# Nanobody against a bacterial diguanylate cyclase: interface notebook

The glutamate that ends the target chain is the most distinctive residue of this site: a negative charge beside an exposed strand, with a lysine of opposite charge close by. The target is a bacterial diguanylate cyclase, possibly one domain of it, from the enzyme family that makes the signalling molecule cyclic di-GMP. The binder is a nanobody. Every structure and every binding effect below is computed; nothing has been measured.

Target sequence: MVARFGGEEFIILSVDNLKENSIAFAERIRKSIENLHIIQNYKITISIGVTLYKKDKNMNELVKEADIALYKAKQNGRNQVLMNE

Starting binder sequence: QVQLVESGGGLVQAGGSLRLSCAASRRLSSSLTVAWFRQAPGKEREFVAKIEPGGDTTTYGDSVKGRFTISRDNAEYLVYLQMDSLKPEDTAVYYCAAARGYGRLTYPELYKYWGQGTQVTVSS

Predicted starting complex, target first:
Amino acid sequence: MVARFGGEEFIILSVDNLKENSIAFAERIRKSIENLHIIQNYKITISIGVTLYKKDKNMNELVKEADIALYKAKQNGRNQVLMNE
Amino acid sequence: QVQLVESGGGLVQAGGSLRLSCAASRRLSSSLTVAWFRQAPGKEREFVAKIEPGGDTTTYGDSVKGRFTISRDNAEYLVYLQMDSLKPEDTAVYYCAAARGYGRLTYPELYKYWGQGTQVTVSS
Repeated sequence: MVARFGGEEFIILSVDNLKENSIAFAERIRKSIENLHIIQNYKITISIGVTLYKKDKNMNELVKEADIALYKAKQNGRNQVLMNE
Repeated sequence: QVQLVESGGGLVQAGGSLRLSCAASRRLSSSLTVAWFRQAPGKEREFVAKIEPGGDTTTYGDSVKGRFTISRDNAEYLVYLQMDSLKPEDTAVYYCAAARGYGRLTYPELYKYWGQGTQVTVSS
């Protein structure tokens, strides 16, 4: 996996369809980033939008749903994970 | 879908206590964060407290920290707000809300599921 620092937005595709696992995975990532600033006394955070595979949606539609959740998380305080249901 | 119903509101004298309950129509899973918001007349909804999935992480608004405690029951159908040392400025309609998410989650716009609210009135 390759992640781009500084871009603010990442797409992570998971084969796990359980809601709890997908949100928990995203939260582990968010928490890890939040904890990086503890020693250096400056703040870096990320926000993550999450969606699960839906049988009636193609990949572009799924990415758009995750992006809607991400946008909402960023516009309402940042530093949070939100699932678009 | 999740339906939420608050109960336990009422009239109480300053310095007193109340316990609010939020009952869910289905088991609150390990993915739902539950929060309490309140709205006093003429004011915006104010964040009061939240409890993240699993129950390990709680966060409180500055105005209630140290006086209010949020918790959930073992069966994951109920979330409680214990309100101690109540003040007249705690008078408001209290709302239970839920969202699938973690982190800050202090803005009402982030919450999808809402109860109807329960009135709490604190007299001097």

Numbering runs sequentially along each chain as shown, not by an antibody scheme. The closing glutamate is target E85, and its lysine neighbour is target K19. The rest of the site comprises helix residues E20, I23, E27, R30, K72 and N76, the loop G77 to N79, and the strand Q80 to M83.

The starting binder meets this surface mostly through CDR3. Binder R100 forms a salt bridge with E85 but also lies near the like-charged K19. Binder Y102 packs on I23 and E27, R104 on G77, Y107 on N76, and L110 on K72 and N76. Backbone hydrogen bonds join R100 to M83, Y102 to V81, and R104 to N79. In CDR1, S30 and S31 rest on E20. In CDR2, E52 sits near E27, a pairing of like charges.

## 1. Y102->R and Y107->N

Introducing Y102->R and Y107->N into the binder is predicted to raise its affinity for the target. Both substitutions are carried forward, and this variant becomes the current lead. R102 keeps the packing on I23 and E27 and the backbone bond with V81. N107 still packs on N76 and adds a hydrogen bond to it. Nearby, S31 now reaches K19 and R104 reaches Q80. Arginine's positive charge probably suits E27 better than tyrosine does, though the two substitutions are not separated.

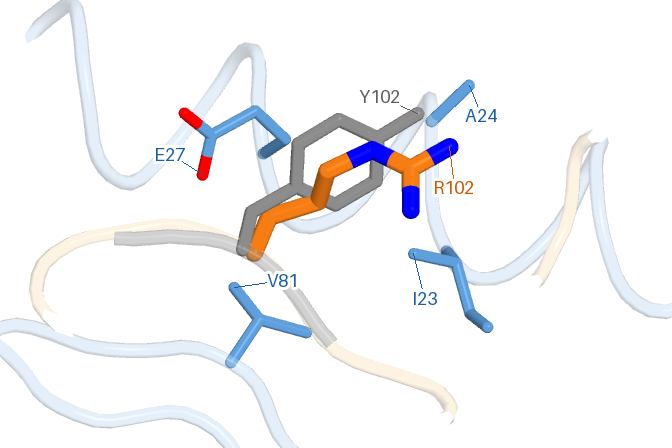
Close-up of Y102->R, with the old side chain in gray, the new one in orange and target residues I23, A24, E27 and V81 in blue. Only one of the repeated predictions is pictured each time, with dashes for its possible hydrogen bonds; the description keeps to bonds found in a majority of the models.

## 2. S30->N, G103->D and Y113->F

The combination of S30->N, G103->D and Y113->F within the binding region is predicted to disfavor binding strongly, so the current lead stays. In the lead, S30 packs on E20, G103 sits lightly against E27, R30, N79 and Q80, and Y113 grazes E85. The model cannot place the new interface reliably, so no replacement contacts can be read. One possible reason is size: aspartate adds a side chain where glycine has none.

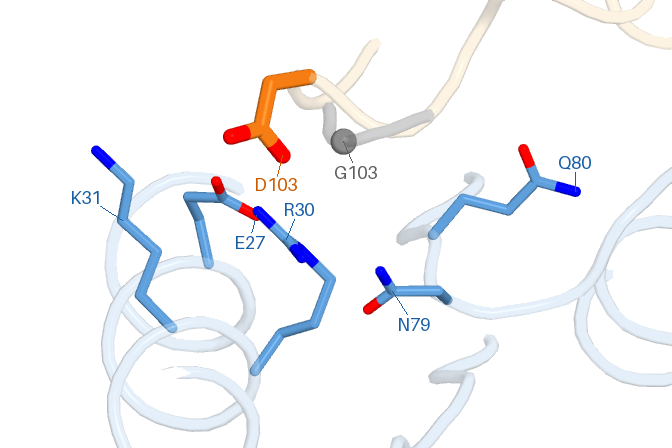
Close-up of G103->D laid onto the earlier design's pose, with target residues E27, R30, K31, N79 and Q80.

## 3. G103->S and Y113->L

Taken by itself, the pair G103->S and Y113->L appears, in the predictions, to disfavor binding by a large margin. The current lead is unchanged. Again the modelled complex is too uncertain to show what S103 or L113 touches. Serine is small, yet it is still bulkier than the glycine that lies close to E27, R30, N79 and Q80, which may matter. Leucine also removes the polar group that tyrosine holds near E85, and the pair does not say which change costs more.

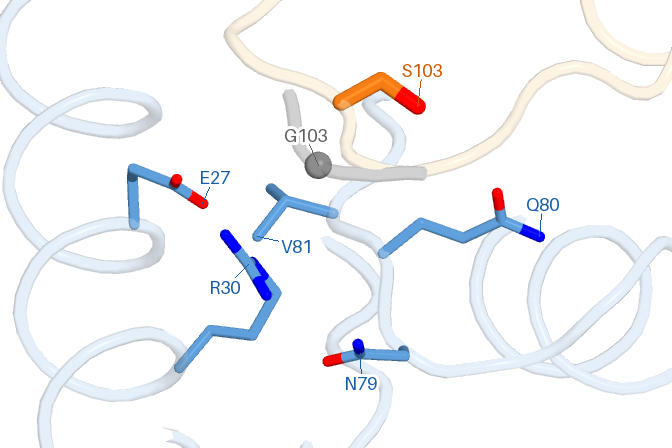
Close-up of G103->S laid onto the earlier design's pose, with target residues E27, R30, N79, Q80 and V81.

## 4. R100->H and R104->K

In the R100->H, R104->K variant, recognition of the target is predicted to be intact, about level with the current lead, which is retained. H100 keeps its backbone bond with M83 but loses the salt bridge with E85 and the packing on K19, M83 and E85. K104 keeps its backbone bond with N79 but no longer packs on G77 or Q80. S29 gains a hydrogen bond to E20. Losing the attraction to E85 may be offset by easing the repulsion from K19.

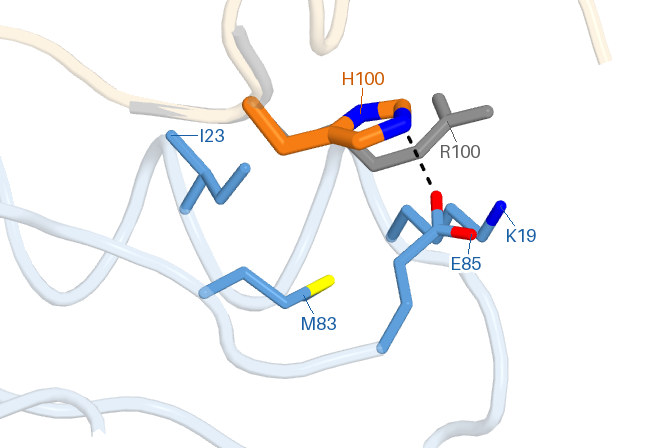
Close-up of R100->H, with target residues K19, I23, M83 and E85.

## 5. R102->S, R104->S and Y113->F

Introducing R102->S, R104->S and Y113->F into the binder is predicted to lower its affinity for the target, and the current lead holds. S102 gains a hydrogen bond to E27 and keeps the backbone bond with V81, but gives up I23. S104 bonds through its side chain to the backbone of R78 and N79, yet loses G77. F113 grazes E85 much as Y113 does, while K112 now packs there. New hydrogen bonds evidently do not compensate in the model, perhaps because serine is shorter than arginine and carries no charge.

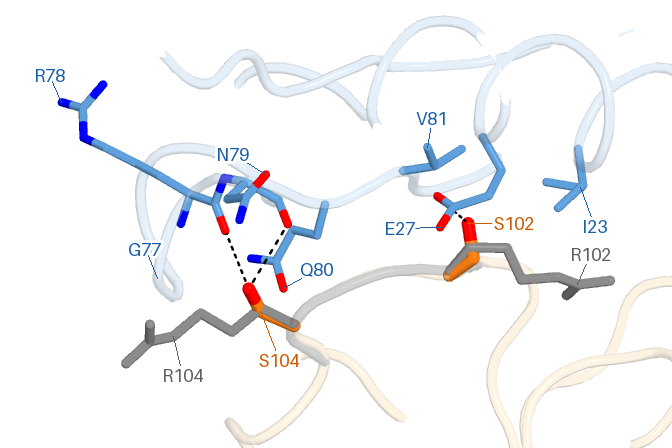
Close-up of R104->S and R102->S, with target residues I23, E27, G77, R78, N79, Q80 and V81.

## 6. R102->K and R104->G

Together, R102->K and R104->G within the binding region are predicted to disfavor binding strongly. Neither is kept. In the lead, R102 covers I23 and E27, while R104 covers G77 and Q80; the variant's own contacts cannot be resolved with confidence. Lysine preserves the positive charge at 102, whereas glycine removes the whole side chain at 104, so the second change looks the likelier burden. That remains an inference from a pair.

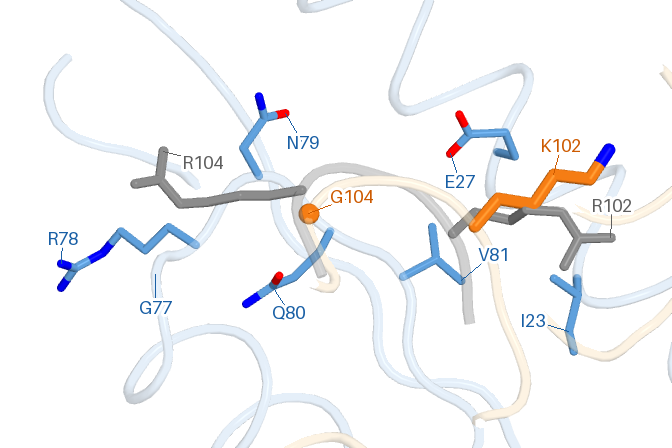
Close-up of R102->K and R104->G laid onto the earlier design's pose, with target residues I23, E27, G77, R78, N79, Q80 and V81.

## 7. P53->V and A99->V

Taken by itself, the pair P53->V and A99->V appears, in the predictions, to favor binding. Both substitutions join the current lead. Position 53, in CDR2, has no steady target contact before or after. At 99, alanine touches nothing consistently, while valine lightly meets L82. Elsewhere S29 bonds to E20, S31 reaches I23 and L105 packs on Q80, while S30 loses its packing on E20. Valine's larger hydrophobic surface plausibly suits L82, but any share owed to V53 is unknown.

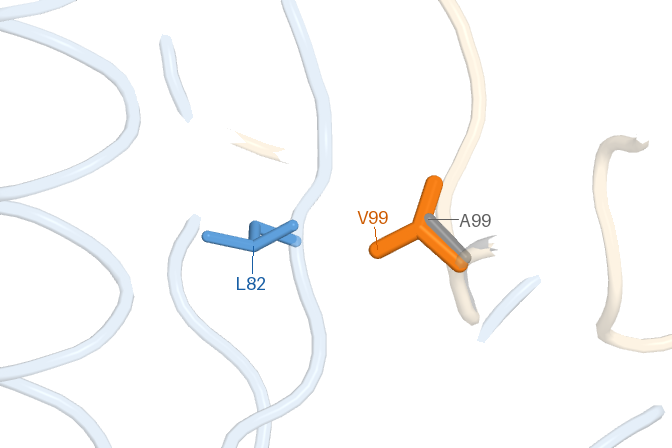
Close-up of A99->V, with target residue L82.

## 8. R104->G and N107->P

In the R104->G, N107->P variant, recognition of the target is predicted to be far poorer, and the current lead remains in place. The lead uses R104 against G77 and Q80, and N107 to pack on and hydrogen-bond with N76. No dependable arrangement emerges for either replacement. Proline cannot supply the polar side chain that asparagine offers N76, and glycine leaves position 104 bare; the loss cannot be divided between them.

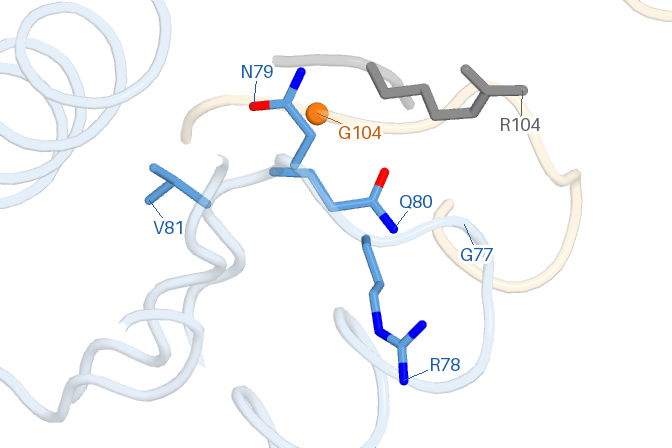
Close-up of R104->G laid onto the earlier design's pose, with target residues G77, R78, N79, Q80 and V81.

## 9. R100->H, R102->K and L110->T

Introducing R100->H, R102->K and L110->T into the binder is predicted to raise its affinity for the target. All three are carried forward in a new current lead. H100 gives up the salt bridge with E85 but keeps the packing on K19, M83 and E85 and the backbone bond with M83. K102 keeps every contact of R102. T110 still packs on N76 and exchanges K72 for L82, while S29 packs on E20. Histidine, usually less charged than arginine, may ease the repulsion near K19, but the three effects are not separated.

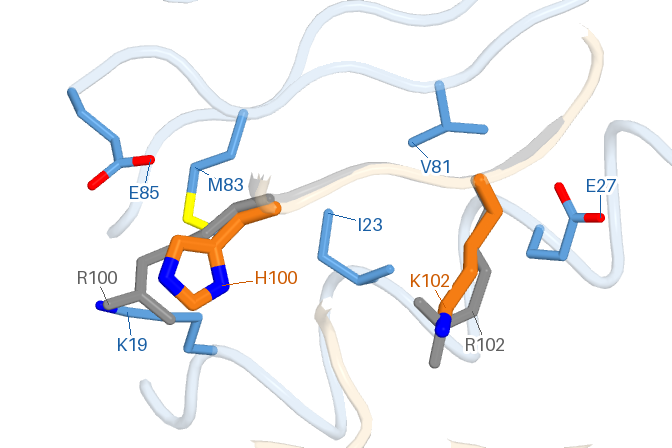
Close-up of R100->H and R102->K, with target residues K19, I23, E27, V81, M83 and E85.

## 10. H100->R and T110->Y

The pair H100->R and T110->Y within the binding region is predicted to disfavor binding strongly, leaving the current lead as it is. H100 packs on K19, M83 and E85, and T110 on N76 and L82; after the change, the interface cannot be modelled with confidence. Tyrosine is much larger than threonine and may crowd position 110. The return of arginine beside K19 could also contribute.

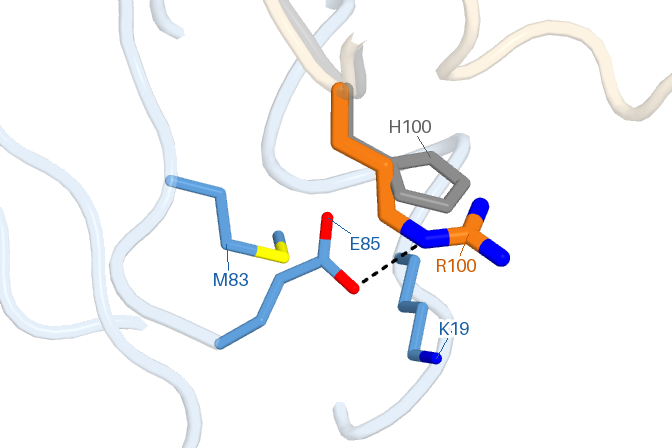
Close-up of H100->R, with target residues K19, M83 and E85.

## 11. S30->L, G103->M and R104->G

Taken as a set, S30->L, G103->M and R104->G appear, in the predictions, to disfavor binding by a wide margin. The current lead does not change. S30 only brushes E20, so the more substantial contacts at stake are those of R104 with G77 and Q80. The prediction offers no trustworthy view of the altered loop. Methionine adds bulk at 103 just as glycine removes it at 104, a plausible but unproven source of the loss.

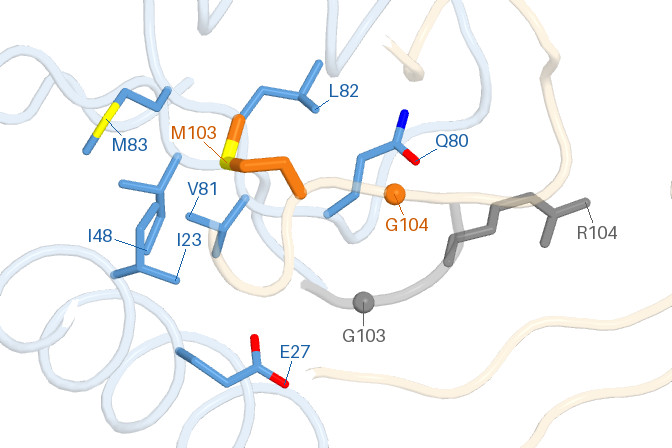
Close-up of G103->M and R104->G laid onto the earlier design's pose, with target residues I23, E27, I48, Q80, V81, L82 and M83.

## 12. K102->L and Y113->L

In the K102->L, Y113->L variant, recognition of the target is predicted to be far poorer, and the current lead is kept. L102 retains the packing on I23 and E27 and the backbone bond with V81. Y113, which packs on and hydrogen-bonds to E85 in the lead, gives way to a leucine without steady contact. S29 also loses E20, while R104 gains a side-chain bond to the backbone of G77. Leucine offers neither charge to E27 nor a hydrogen bond to E85, which may explain much of the drop.

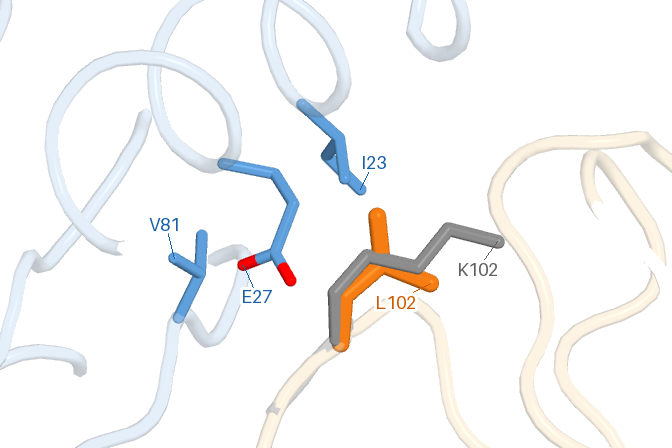
Close-up of K102->L, with target residues I23, E27 and V81.

## 13. S30->Y, K102->Y and R104->I

Introducing S30->Y, K102->Y and R104->I into the binder is predicted to lower its affinity for the target greatly. The current lead stands. Y30 packs on E20, and Y102 reproduces the contacts of K102. I104 keeps N79 and Q80 but loses G77, and L105 loses its backbone bond to Q80. New contacts appear too: T110 bonds to N76 and K112 forms a salt bridge with E85. The contacts alone do not account for so large a loss; the missing positive charge near E27 may be part of it.

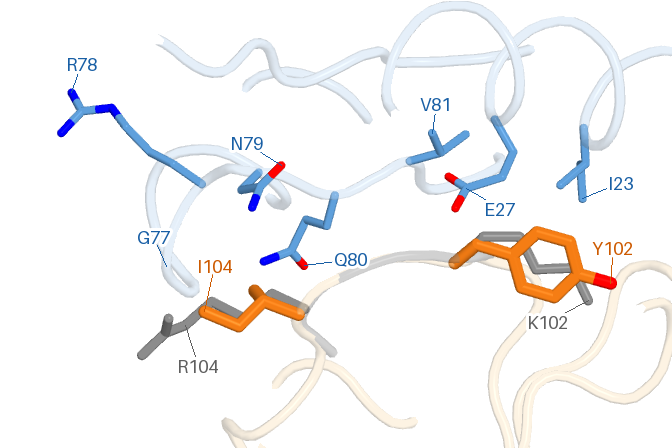
Close-up of K102->Y and R104->I, with target residues I23, E27, G77, R78, N79, Q80 and V81.

## 14. G103->K, L105->E and N107->V

The combination of G103->K, L105->E and N107->V within the binding region is predicted to disfavor binding strongly, and none of it is retained. In the lead, L105 packs on Q80 and bonds to it through its backbone, while N107 packs on N76. How the replacements would sit is left unsettled by the model. Glutamate puts a charge where leucine is hydrophobic, one possible difficulty among three changes.

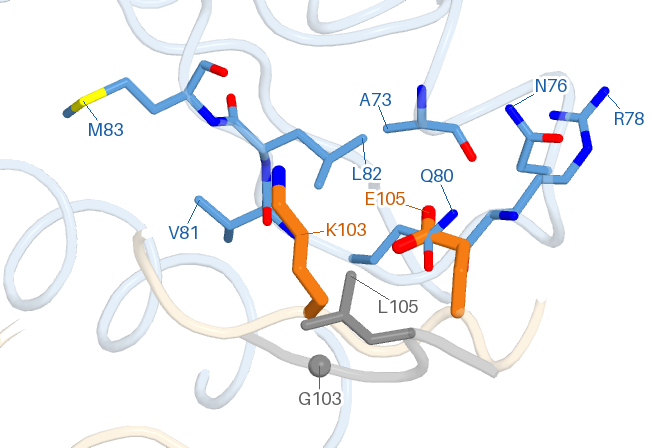
Close-up of L105->E and G103->K laid onto the earlier design's pose, with target residues A73, N76, R78, Q80, V81, L82 and M83.

## 15. G103->Q and Y113->M

Taken by itself, the pair G103->Q and Y113->M appears, in the predictions, to disfavor binding by a large margin. The current lead persists. Y113 has both packing and a hydrogen bond at E85 to lose, and methionine cannot replace that bond with its nonpolar side chain. Glutamine also brings length to the glycine position. The variant's contacts are too poorly defined to weigh one against the other.

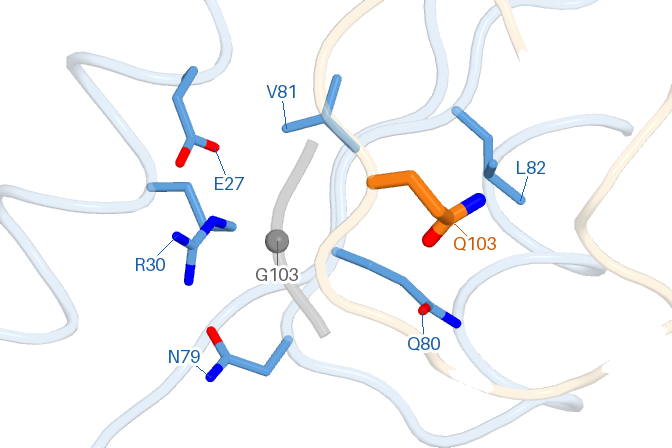
Close-up of G103->Q laid onto the earlier design's pose, with target residues E27, R30, N79, Q80, V81 and L82.

## 16. G101->A, G103->S and L105->Y

In the G101->A, G103->S, L105->Y variant, recognition of the target is predicted to be far poorer, so the current lead continues. G101 lies lightly against I23, V81 and L82, G103 against E27, R30, N79 and Q80, and L105 packs on Q80. The altered complex lacks a reliable pose. All three substitutions add size along a closely apposed stretch, which may be more than it accommodates.

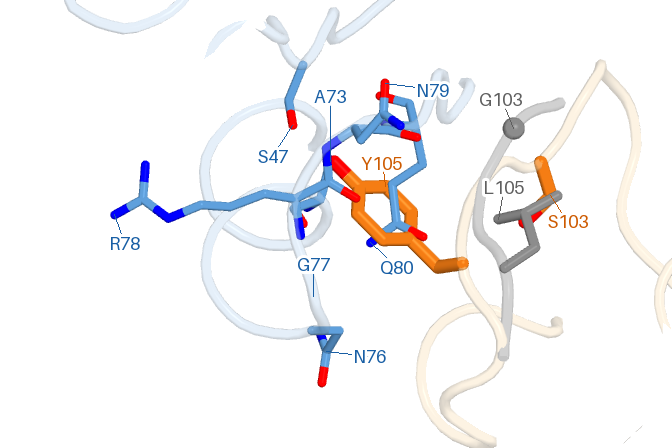
Close-up of L105->Y and G103->S laid onto the earlier design's pose, with target residues S47, A73, N76, G77, R78, N79 and Q80.

## 17. H100->R and K102->Y

Introducing H100->R and K102->Y into the binder is predicted to lower its affinity for the target greatly, and the current lead is unchanged. R100 regains the salt bridge with E85 and keeps M83, but again places like charge near K19. Y102 keeps the packing on I23 and E27 and the backbone bond with V81. S29 loses E20. The contact changes look too modest for the size of the loss; a less favorable charge balance near K19 and E27 is a possible reason.

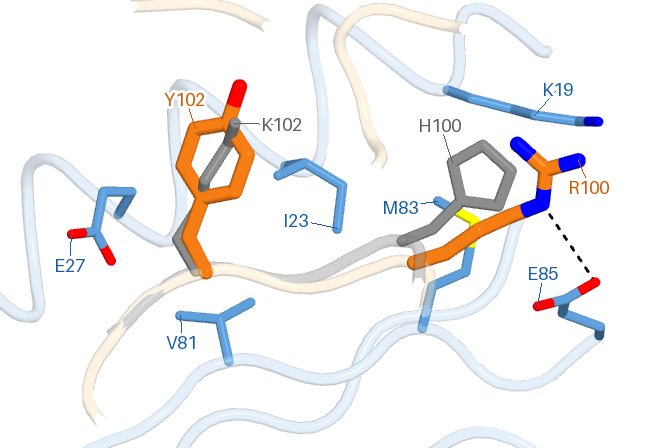
Close-up of H100->R and K102->Y, with target residues K19, I23, E27, V81, M83 and E85.

## 18. V99->L and G103->I

Together, V99->L and G103->I within the binding region are predicted to disfavor binding strongly, and neither is adopted. V99 packs on L82 in the lead, and G103 makes its usual light approach to E27, R30, N79 and Q80. No firm contacts can be assigned to L99 or I103. Both replacements are larger, and the branched isoleucine may be especially awkward where glycine sits.

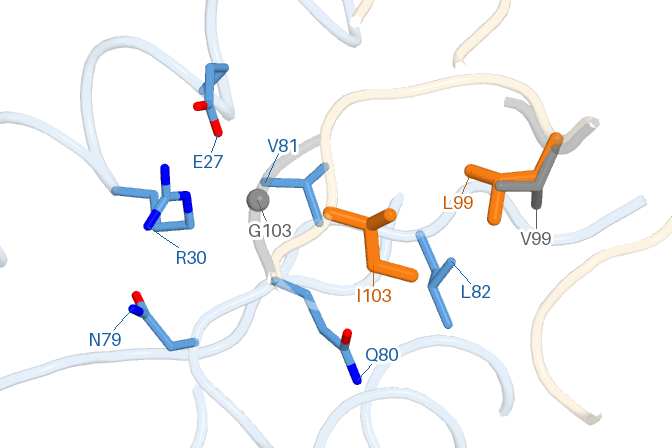
Close-up of G103->I and V99->L laid onto the earlier design's pose, with target residues E27, R30, N79, Q80, V81 and L82.

## The best design

The lead from the ninth variant is the overall best, predicted to bind far better than the starting binder. It carries V53, V99, H100, K102, N107 and T110, and its modelled interface is confident.

Final binder sequence: QVQLVESGGGLVQAGGSLRLSCAASRRLSSSLTVAWFRQAPGKEREFVAKIEVGGDTTTYGDSVKGRFTISRDNAEYLVYLQMDSLKPEDTAVYYCAAVHGKGRLTNPETYKYWGQGTQVTVSS

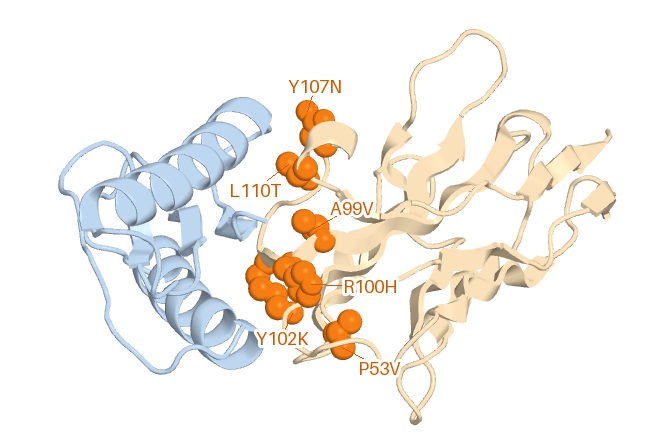
The whole final complex, with the target in pale blue, the binder in pale orange and the side chains that differ from the start as orange spheres.

## What this target wants from a binder

The predictions favor a CDR3 that lies along the target's strand, with backbone bonds to M83, V81, N79 and Q80 from positions 100, 102, 104 and 105. Side chains then decide much of the rest. Position 102 does best with a long, positive residue beside E27: arginine and lysine both appear in improved designs, while serine, leucine and tyrosine appear only in weaker variants, always with other changes.

Position 104 favors arginine over G77 and Q80. Lysine is tolerated alongside H100, but glycine, serine and isoleucine all coincide with losses. Position 103 is best left as glycine, since every side chain tried there accompanies a large predicted loss, though never alone. Position 113 favors tyrosine, which can both pack on and hydrogen-bond to E85; phenylalanine, leucine and methionine occur only in weaker combinations.

Smaller preferences are less certain. Histidine at 100 suits the space between K19 and E85 in the best design, but was neutral in another pairing. Valine at 99 meets L82, asparagine at 107 meets N76, and threonine at 110 touches both N76 and L82. Leucine at 105 is worth keeping against Q80, and serine at 30 has no better replacement among those tried.

What to avoid, on these predictions, is bulk at the glycine, loss of positive charge beside E27, and trading the polar contact at E85 for a purely nonpolar one. A retained contact is no guarantee: several variants keep most of theirs and are still predicted to bind far less well.